# Nanobody substitutions against a terminase-like family protein

A tryptophan on a helix of the target, a terminase-like family protein, was the landmark of this site, and the starting nanobody (VHH) surrounded it with mostly hydrophobic side chains. All structures and binding outcomes here were computed, not measured.

Target sequence: MHSTPTNLMTTASLPVDRPFFSYQHEWNSGARSRNRVLTKMRQAGADFFFAYEALNDALHTGRNQIFLGCSPAAALTVKNYMSAFLEQAAAWTHPGKIKSGKAHLELPNGAVIYFIGPESLAAALHGNVYVSEYAWADSPKNMIALAKGLSMHARYHATYYTTPSPSPEAWQEYKKLIARNSTTSMIFTAEDAATSGATLFDDEWLNTMKSELSAADWRMLFMCEWPQADKEQVA

Starting nanobody: QLQLVESGGGLVQAGGSLRLSCTASGSVSAMGWFRQGPGKEREFVAYILVIFGTPYYADSVKGRFTISRDNAKNTLYLQMNSLKSEDTAVYYCAAQTYTNTSSLVWGKGTRVTVSS

Backbone model:
Amino acid sequence: MHSTPTNLMTTASLPVDRPFFSYQHEWNSGARSRNRVLTKMRQAGADFFFAYEALNDALHTGRNQIFLGCSPAAALTVKNYMSAFLEQAAAWTHPGKIKSGKAHLELPNGAVIYFIGPESLAAALHGNVYVSEYAWADSPKNMIALAKGLSMHARYHATYYTTPSPSPEAWQEYKKLIARNSTTSMIFTAEDAATSGATLFDDEWLNTMKSELSAADWRMLFMCEWPQADKEQVA
Amino acid sequence: QLQLVESGGGLVQAGGSLRLSCTASGSVSAMGWFRQGPGKEREFVAYILVIFGTPYYADSVKGRFTISRDNAKNTLYLQMNSLKSEDTAVYYCAAQTYTNTSSLVWGKGTRVTVSS
């Protein structure tokens, strides 16, 4: 029998211009920790994938989902992906009444999906939490603390995903996150994407992006290297 | 052009089991089953999202039918247990592509007859 490829998804399995990556299959097929930390290259499709994952969990389990972004615009991007997925589902069966507000979606089974910023007065909410781009927040520490409170109950998990930033606070918070018990940590770089066989991330793409960025920016944004880690090595 | 090929239909006594198969010739975002009984409109049975493997079932088949997929073979299965005479229908495989999410591609169907 044929073995399953290491990358179960290709660009042909997604709308044009949207790659599938090996880390997405690991999340679908592997053990799931209560805390998940993804350090990823820019344009890794994380918002699209986590929108899909969260919506499926909400529909099946009734669990609330909370997307905590750096800004309302970033959180709204995830909401738009979910609206498109619901339209896709409507081709099969009537999903029931969806109540859409400015910053939430209410599903027919009572699950609510919230889209909040780091300054939100949302401490009473609870659910699975997805923390987008915390390394680029004004206070990575405060954003992560809020997410921990929102996902305290044992039935919930938290997912923290970001591209590295130059922020010393973000670096310290990242190190704390990956050291926590019950935590899975993954790194997905442009070289990982290029070796996955995805046609969008071949050698030509890699060389073009390298030539358009400074070496420091390439290492941080696409190779997932934290600038603060380099300073610690030198010091 | 995406093509869907069903198999596994047949005659079975009430209380029995059958397993339907459907193989897709190309990439799909979701696959599933509808059925059409004598004198009835086509109705949803089950579907599965390819990325997540998450199944969705009509209330009438929950607990009796199981949908699953073999990713390597690009093949969808419907395990039908505890069959009843009202399950008698032509079962149609359907699929959704990433390039056209508003409509389904249909197979030719496979007949299931449940005798009492």

Numbering runs sequentially along each chain rather than by an antibody scheme. Residues belong to the binder unless marked as the target's.

## G32V

Binder G32, just after the first binding loop, only grazed target W92. With valine there, binding was expected to decrease relative to the starting design. No reliable pose emerged, so crowding by the branched side chain was only a possibility.

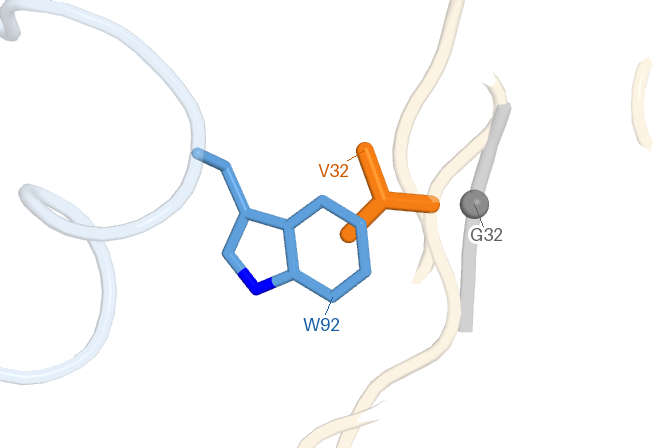
G32V overlaid on the earlier pose beside target W92, with the old residue gray, the new one orange and the target blue. Each close-up shows one of several predicted models, with close polar atoms joined by dashes; the discussion ignores those that don't recur across predictions.

## G32F

The next candidate put phenylalanine at the same glycine beside target W92. The prediction read as a probable loss in affinity. The complex could not be modelled with confidence, but together with valine, this suggested little room for a side chain.

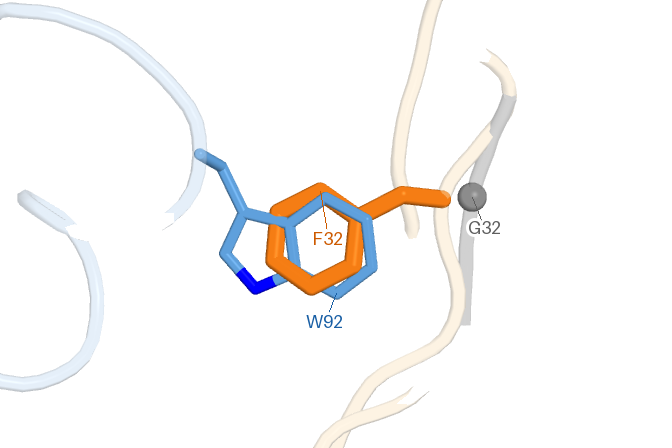
G32F overlaid on the earlier pose, with target W92.

## P55I+A95F+T101R

P55 lightly touched target H60, A95 brushed target W92, and T101 in the third loop lay against target Q88. The computed verdict on replacing them was destabilizing for binding. Without a dependable pose, no single substitution could be blamed.

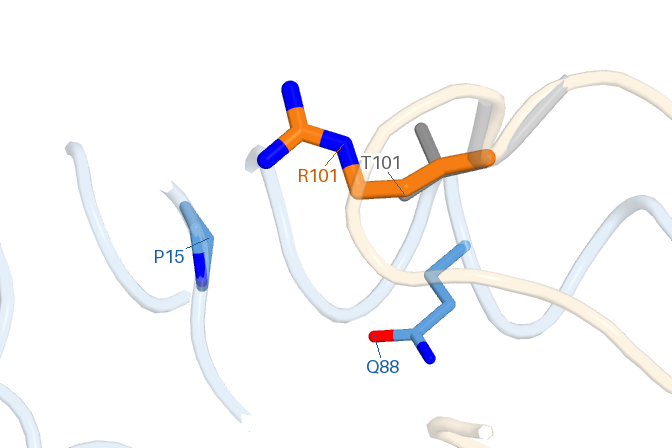
T101R overlaid on the earlier pose, with target P15 and Q88.

## A94L

A94, at the base of the third loop, rested against target W92. The leucine form was predicted to perform worse than the starting design. Its placement was uncertain, though a methyl group may have been all that fitted beside the ring.

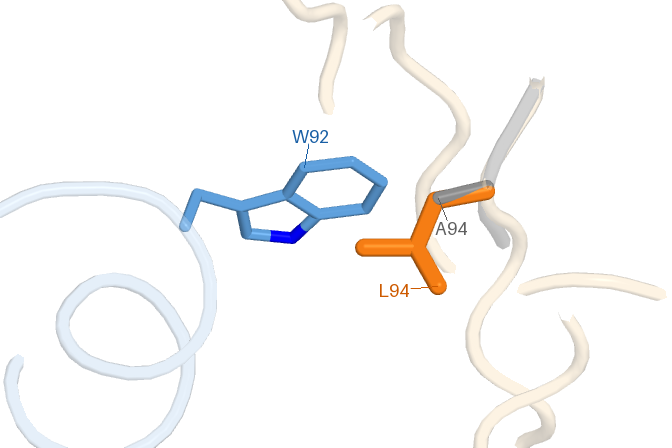
A94L overlaid on the earlier pose, with target W92.

## Y47P+Y98W

Framework residue Y47 leaned on target W92, while Y98 in the third loop skimmed target A12. The pair rendered the binder less potent in the prediction. No trustworthy pose resulted. Proline could have disturbed the framework strand, but its effect was not isolated.

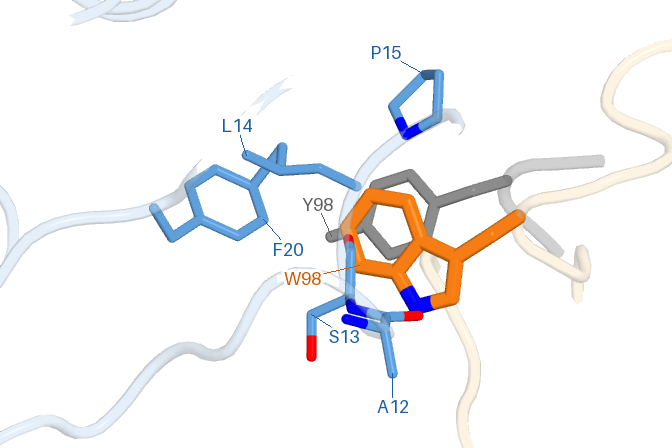
Y98W overlaid on the earlier pose, with target A12, L14, P15 and F20.

## S29W+T101L

S29 in the first loop hydrogen-bonded to target Q88, which T101 also touched. These substitutions appeared to leave predicted affinity far higher, and the candidate became the best design so far.

The pose shifted. W29 lay against target F20, F48 and Y52 and hydrogen-bonded to that tyrosine, while L101 stayed on target Q88. Elsewhere, I51 reached target H25, T54 hydrogen-bonded to target N56, and Y98 met target P19. Broader hydrophobic burial plausibly helped, though neither substitution could be credited alone.

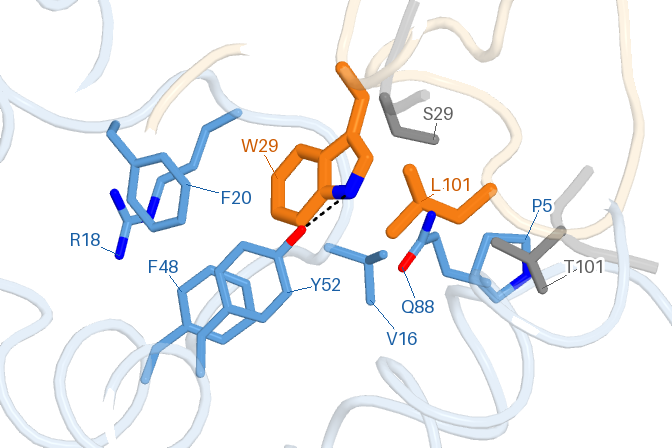
S29W+T101L, with target F20, F48, Y52 and Q88.

## I51F

I51 in the second loop now sat among target F20, H25, F49 and Y52, with a backbone hydrogen bond to target N28. With phenylalanine, binding was expected to increase over the best design so far, and the substitution was carried forward.

F51 kept the backbone bond and contacted target F20, Q24, H25, N28 and F49, so a flat ring probably filled this partly aromatic pocket better. W29 switched its hydrogen bond from target Y52 to target Q88, Y98 gained target V16, and F52 lost contact with target N28 and E53.

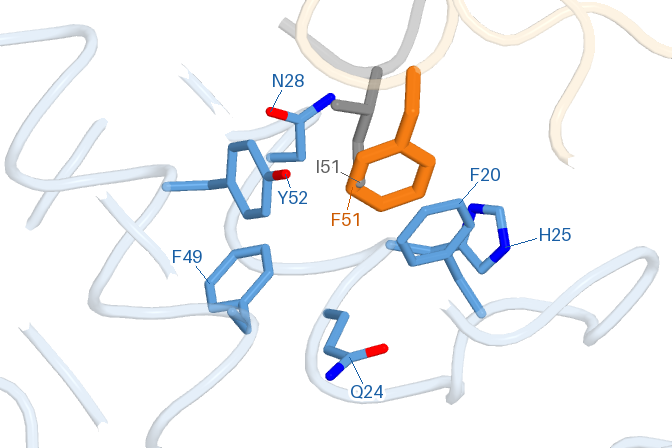
I51F, with target F20, Q24, H25, N28, F49 and Y52.

## F51H+Y56W+Y98F

F51 occupied that pocket, Y56 hydrogen-bonded to target N56, and Y98 rested on target V16. The modelling pointed to a probable large loss in affinity.

H51 held only target F20, W56 exchanged the hydrogen bond for contact with target L59 and H60, and F98 stayed on target V16. The smaller, more polar histidine may have underfilled the pocket, although the other substitutions could have contributed.

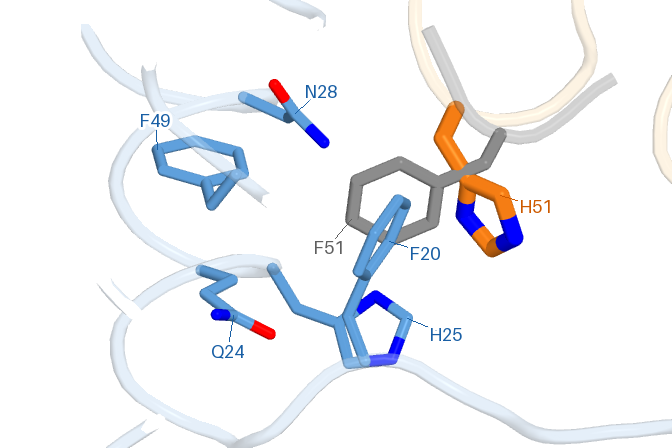
F51H, with target F20, Q24, H25, N28 and F49.

## F51A

This candidate removed only the F51 ring, which reached from target F20 to target N28 and F49. The change was computed to destabilize binding. Alanine retained just target F20 and lost the backbone hydrogen bond, suggesting that the ring both filled the pocket and positioned the loop.

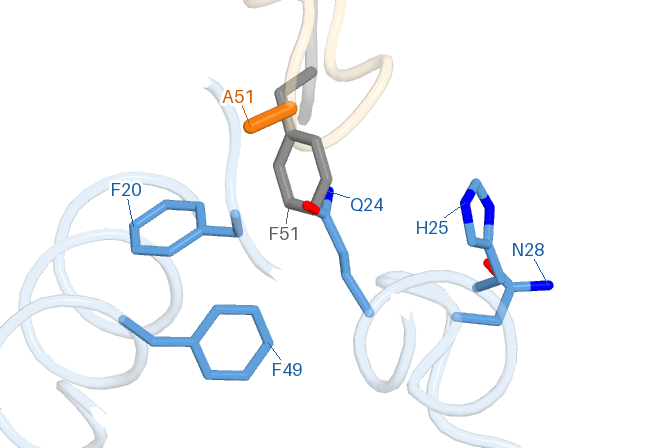
F51A, with target F20, Q24, H25, N28 and F49.

## Y47L+F51L+Y98I

Aliphatic side chains replaced Y47 on target W92, F51 in the pocket and Y98 on target V16. This form was predicted to perform far worse than the best design so far. It had no reliable pose, leaving the loss of flat aromatic surfaces as a tentative explanation.

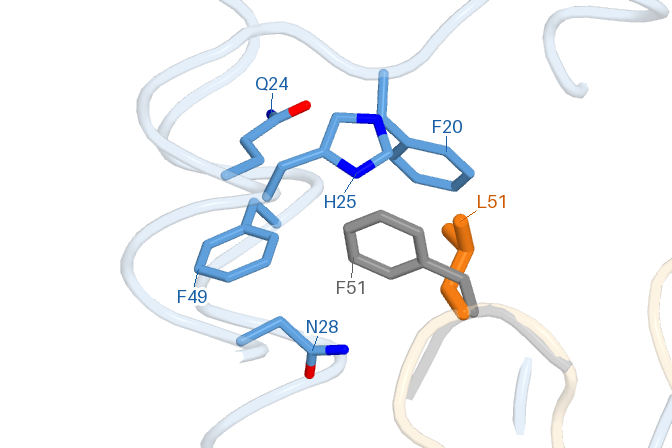
F51L overlaid on the earlier pose, with target F20, H25, N28 and F49.

## Y47W+L104Y

Y47 and L104 both flanked target W92, and L104 also touched target A91. Enlarging them rendered the binder much less potent in the model. The binder could not be placed with confidence; either larger ring might have crowded the target tryptophan.

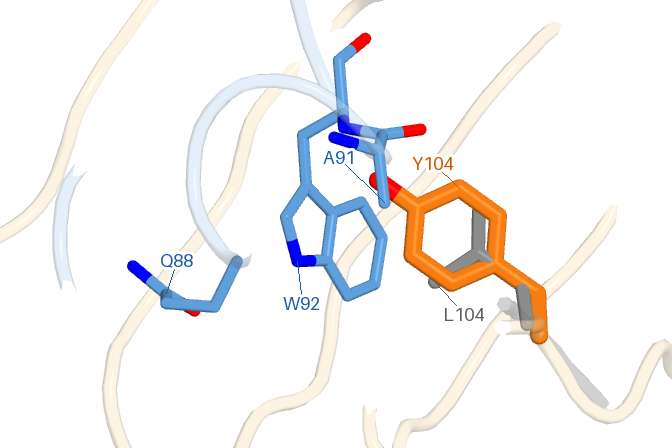
L104Y overlaid on the earlier pose, with target Q88, A91 and W92.

## Y47N+F52Y

Y47 lay on target W92, and binder F52 on target F49 and Y52. The combination seemed to leave predicted affinity far lower. No dependable structure showed whether losing the ring at position 47 or adding a hydroxyl at position 52 mattered more.

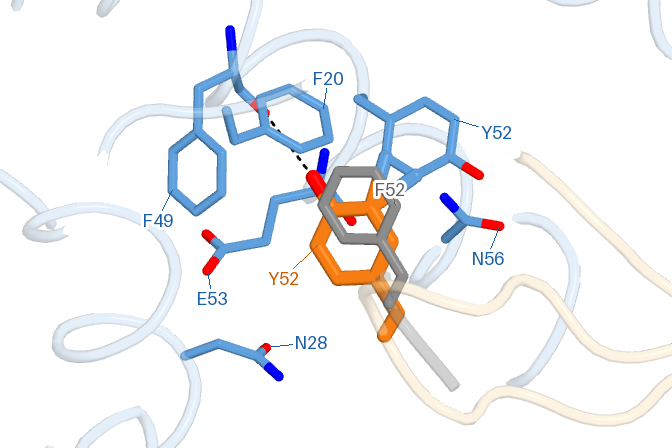
Binder F52Y, with target N28, F49, Y52, E53 and N56.

## F51W

Tryptophan alone replaced F51 in the pocket between target F20, H25 and F49. Binding was expected to decrease sharply relative to the best design so far. W51 touched target P19, F20 and H25 but lost target Q24, N28 and F49, along with the backbone bond. The indole was probably too large to seat as phenylalanine had.

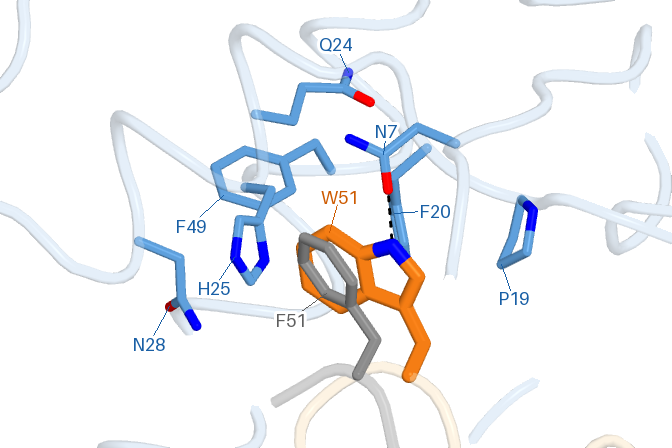
F51W, with target P19, F20, Q24, H25, N28 and F49.

## F51Y+Y56F

This pair added a hydroxyl to the pocket residue F51 and removed one from Y56, the hydrogen-bond partner of target N56. The prediction indicated a probable steep loss in affinity.

Y51 kept only target F20 and H25, and F56 hardly reached target N56. A poorly accommodated hydroxyl, the missing hydrogen bond or both could have been responsible.

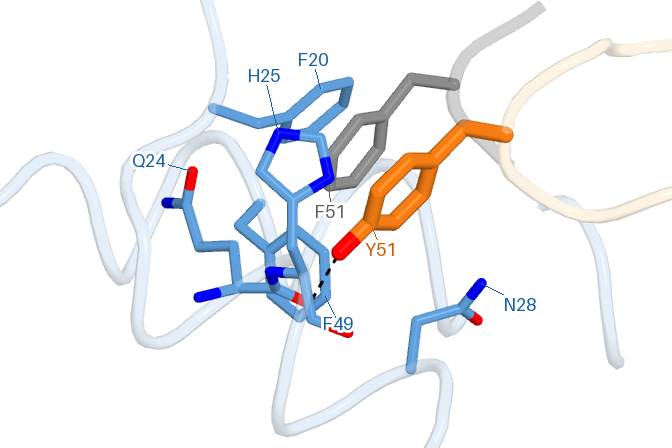
F51Y, with target F20, Q24, H25, N28 and F49.

## W29S+A95M+Q96N

W29 contacted target F20 and F48 and hydrogen-bonded to target Q88. A95 grazed target W92, while Q96 touched and hydrogen-bonded to target Q88 and W92. The computed verdict was stabilizing for binding, and this became the best design so far.

The restored S29 and the shorter N96 both hydrogen-bonded to target Q88, and M95 still only brushed target W92. L49 gained target N56, and F52 recovered target N28 and E53. The second loop may have settled more closely, but no substitution was isolated. Tryptophan at position 29 was evidently dispensable in this setting.

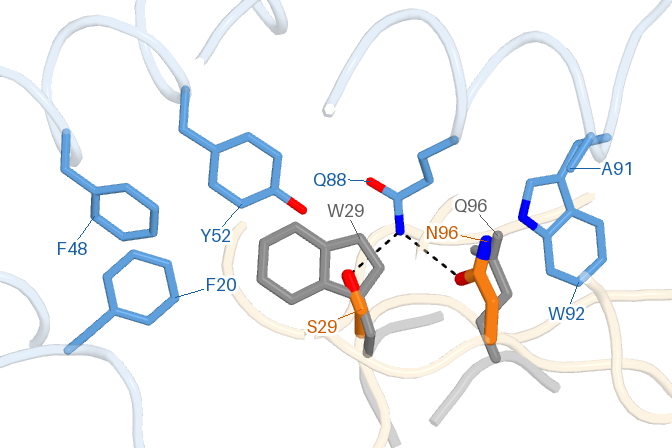
W29S+Q96N, with target F20, F48, Q88 and W92.

## M31Y+T54D+Y98R

M31 skimmed target W92, T54 hydrogen-bonded to target N56 and touched target H60, and Y98 now lay on target P19 and F20. The substituted form was predicted to perform far worse than the best design so far. No reliable pose explained this, although burying new charges or adding bulk near target W92 could have been costly.

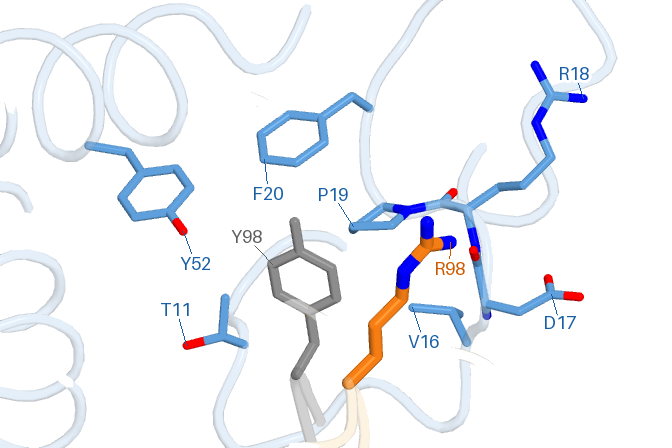
Y98R overlaid on the earlier pose, with target V16, D17, R18, P19 and F20.

## Y47D

Aspartate alone replaced Y47 against target W92. It rendered the binder far less potent in the prediction. The pose was uncertain, but a short, charged side chain was likely a poor replacement for a ring beside the indole.

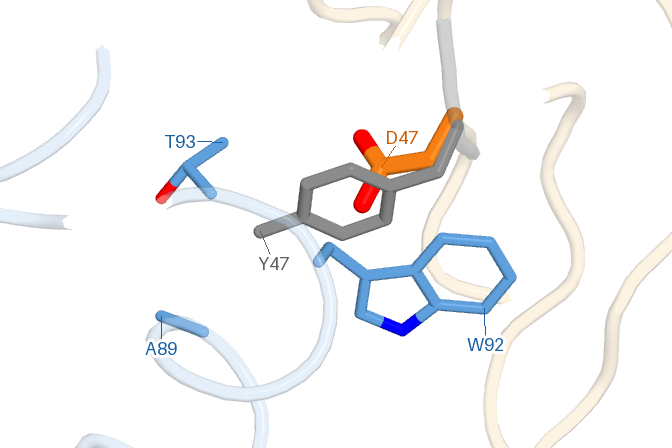
Y47D overlaid on the earlier pose, with target A89, W92 and T93.

## I51F+A95M+Q96N+T101L, taken together

The best design overall came from the W29S+A95M+Q96N candidate. With position 29 back to serine, it differed from the start by I51F+A95M+Q96N+T101L. It was predicted to bind far better than the starting nanobody, with a confidently modelled interface.

Final sequence: QLQLVESGGGLVQAGGSLRLSCTASGSVSAMGWFRQGPGKEREFVAYILVFFGTPYYADSVKGRFTISRDNAKNTLYLQMNSLKSEDTAVYYCAMNTYTNLSSLVWGKGTRVTVSS

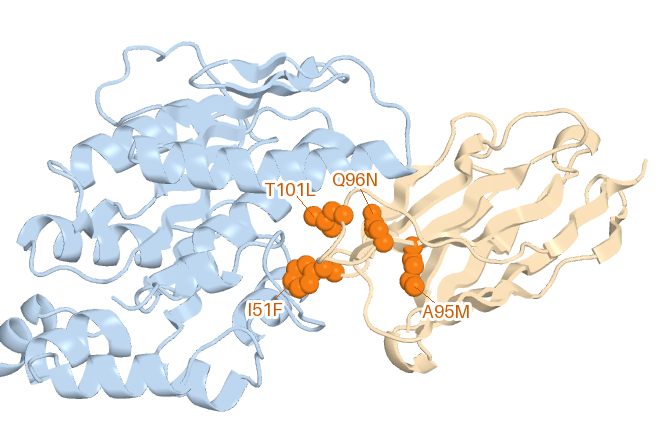
The whole final complex, with the target pale blue, the binder pale orange and the side chains that differ from the start as orange spheres.

## What the predictions favored

Around target W92, the predictions favored keeping the original cradle of A30, F34, F44, Y47, A94 and L104. Added bulk at G32 or A94 lowered predicted binding, as did every candidate that replaced Y47, though only aspartate was tested there alone.

The pocket formed by target F20, Q24, H25, N28 and F49 favored phenylalanine at binder position 51. It outperformed isoleucine, alanine and tryptophan in direct computed comparisons, while histidine, leucine and tyrosine appeared only in unfavorable combinations.

Elsewhere, the favored design offered small, neutral hydrogen-bond partners to target Q88 (S29 and N96), with hydrophobic L101 against target A84, F85 and Q88. Hydroxyl-bearing T54 and Y56 bonded to target N56. Aromatic F52 covered target F49 and Y52, and Y98 covered target P19 and F20. Support for these choices came from contacts and combined substitutions, so it was less direct.

The predictions argued against crowding target W92, underfilling or overfilling the phenylalanine pocket, and introducing charge at the interface, most clearly at binder position 47.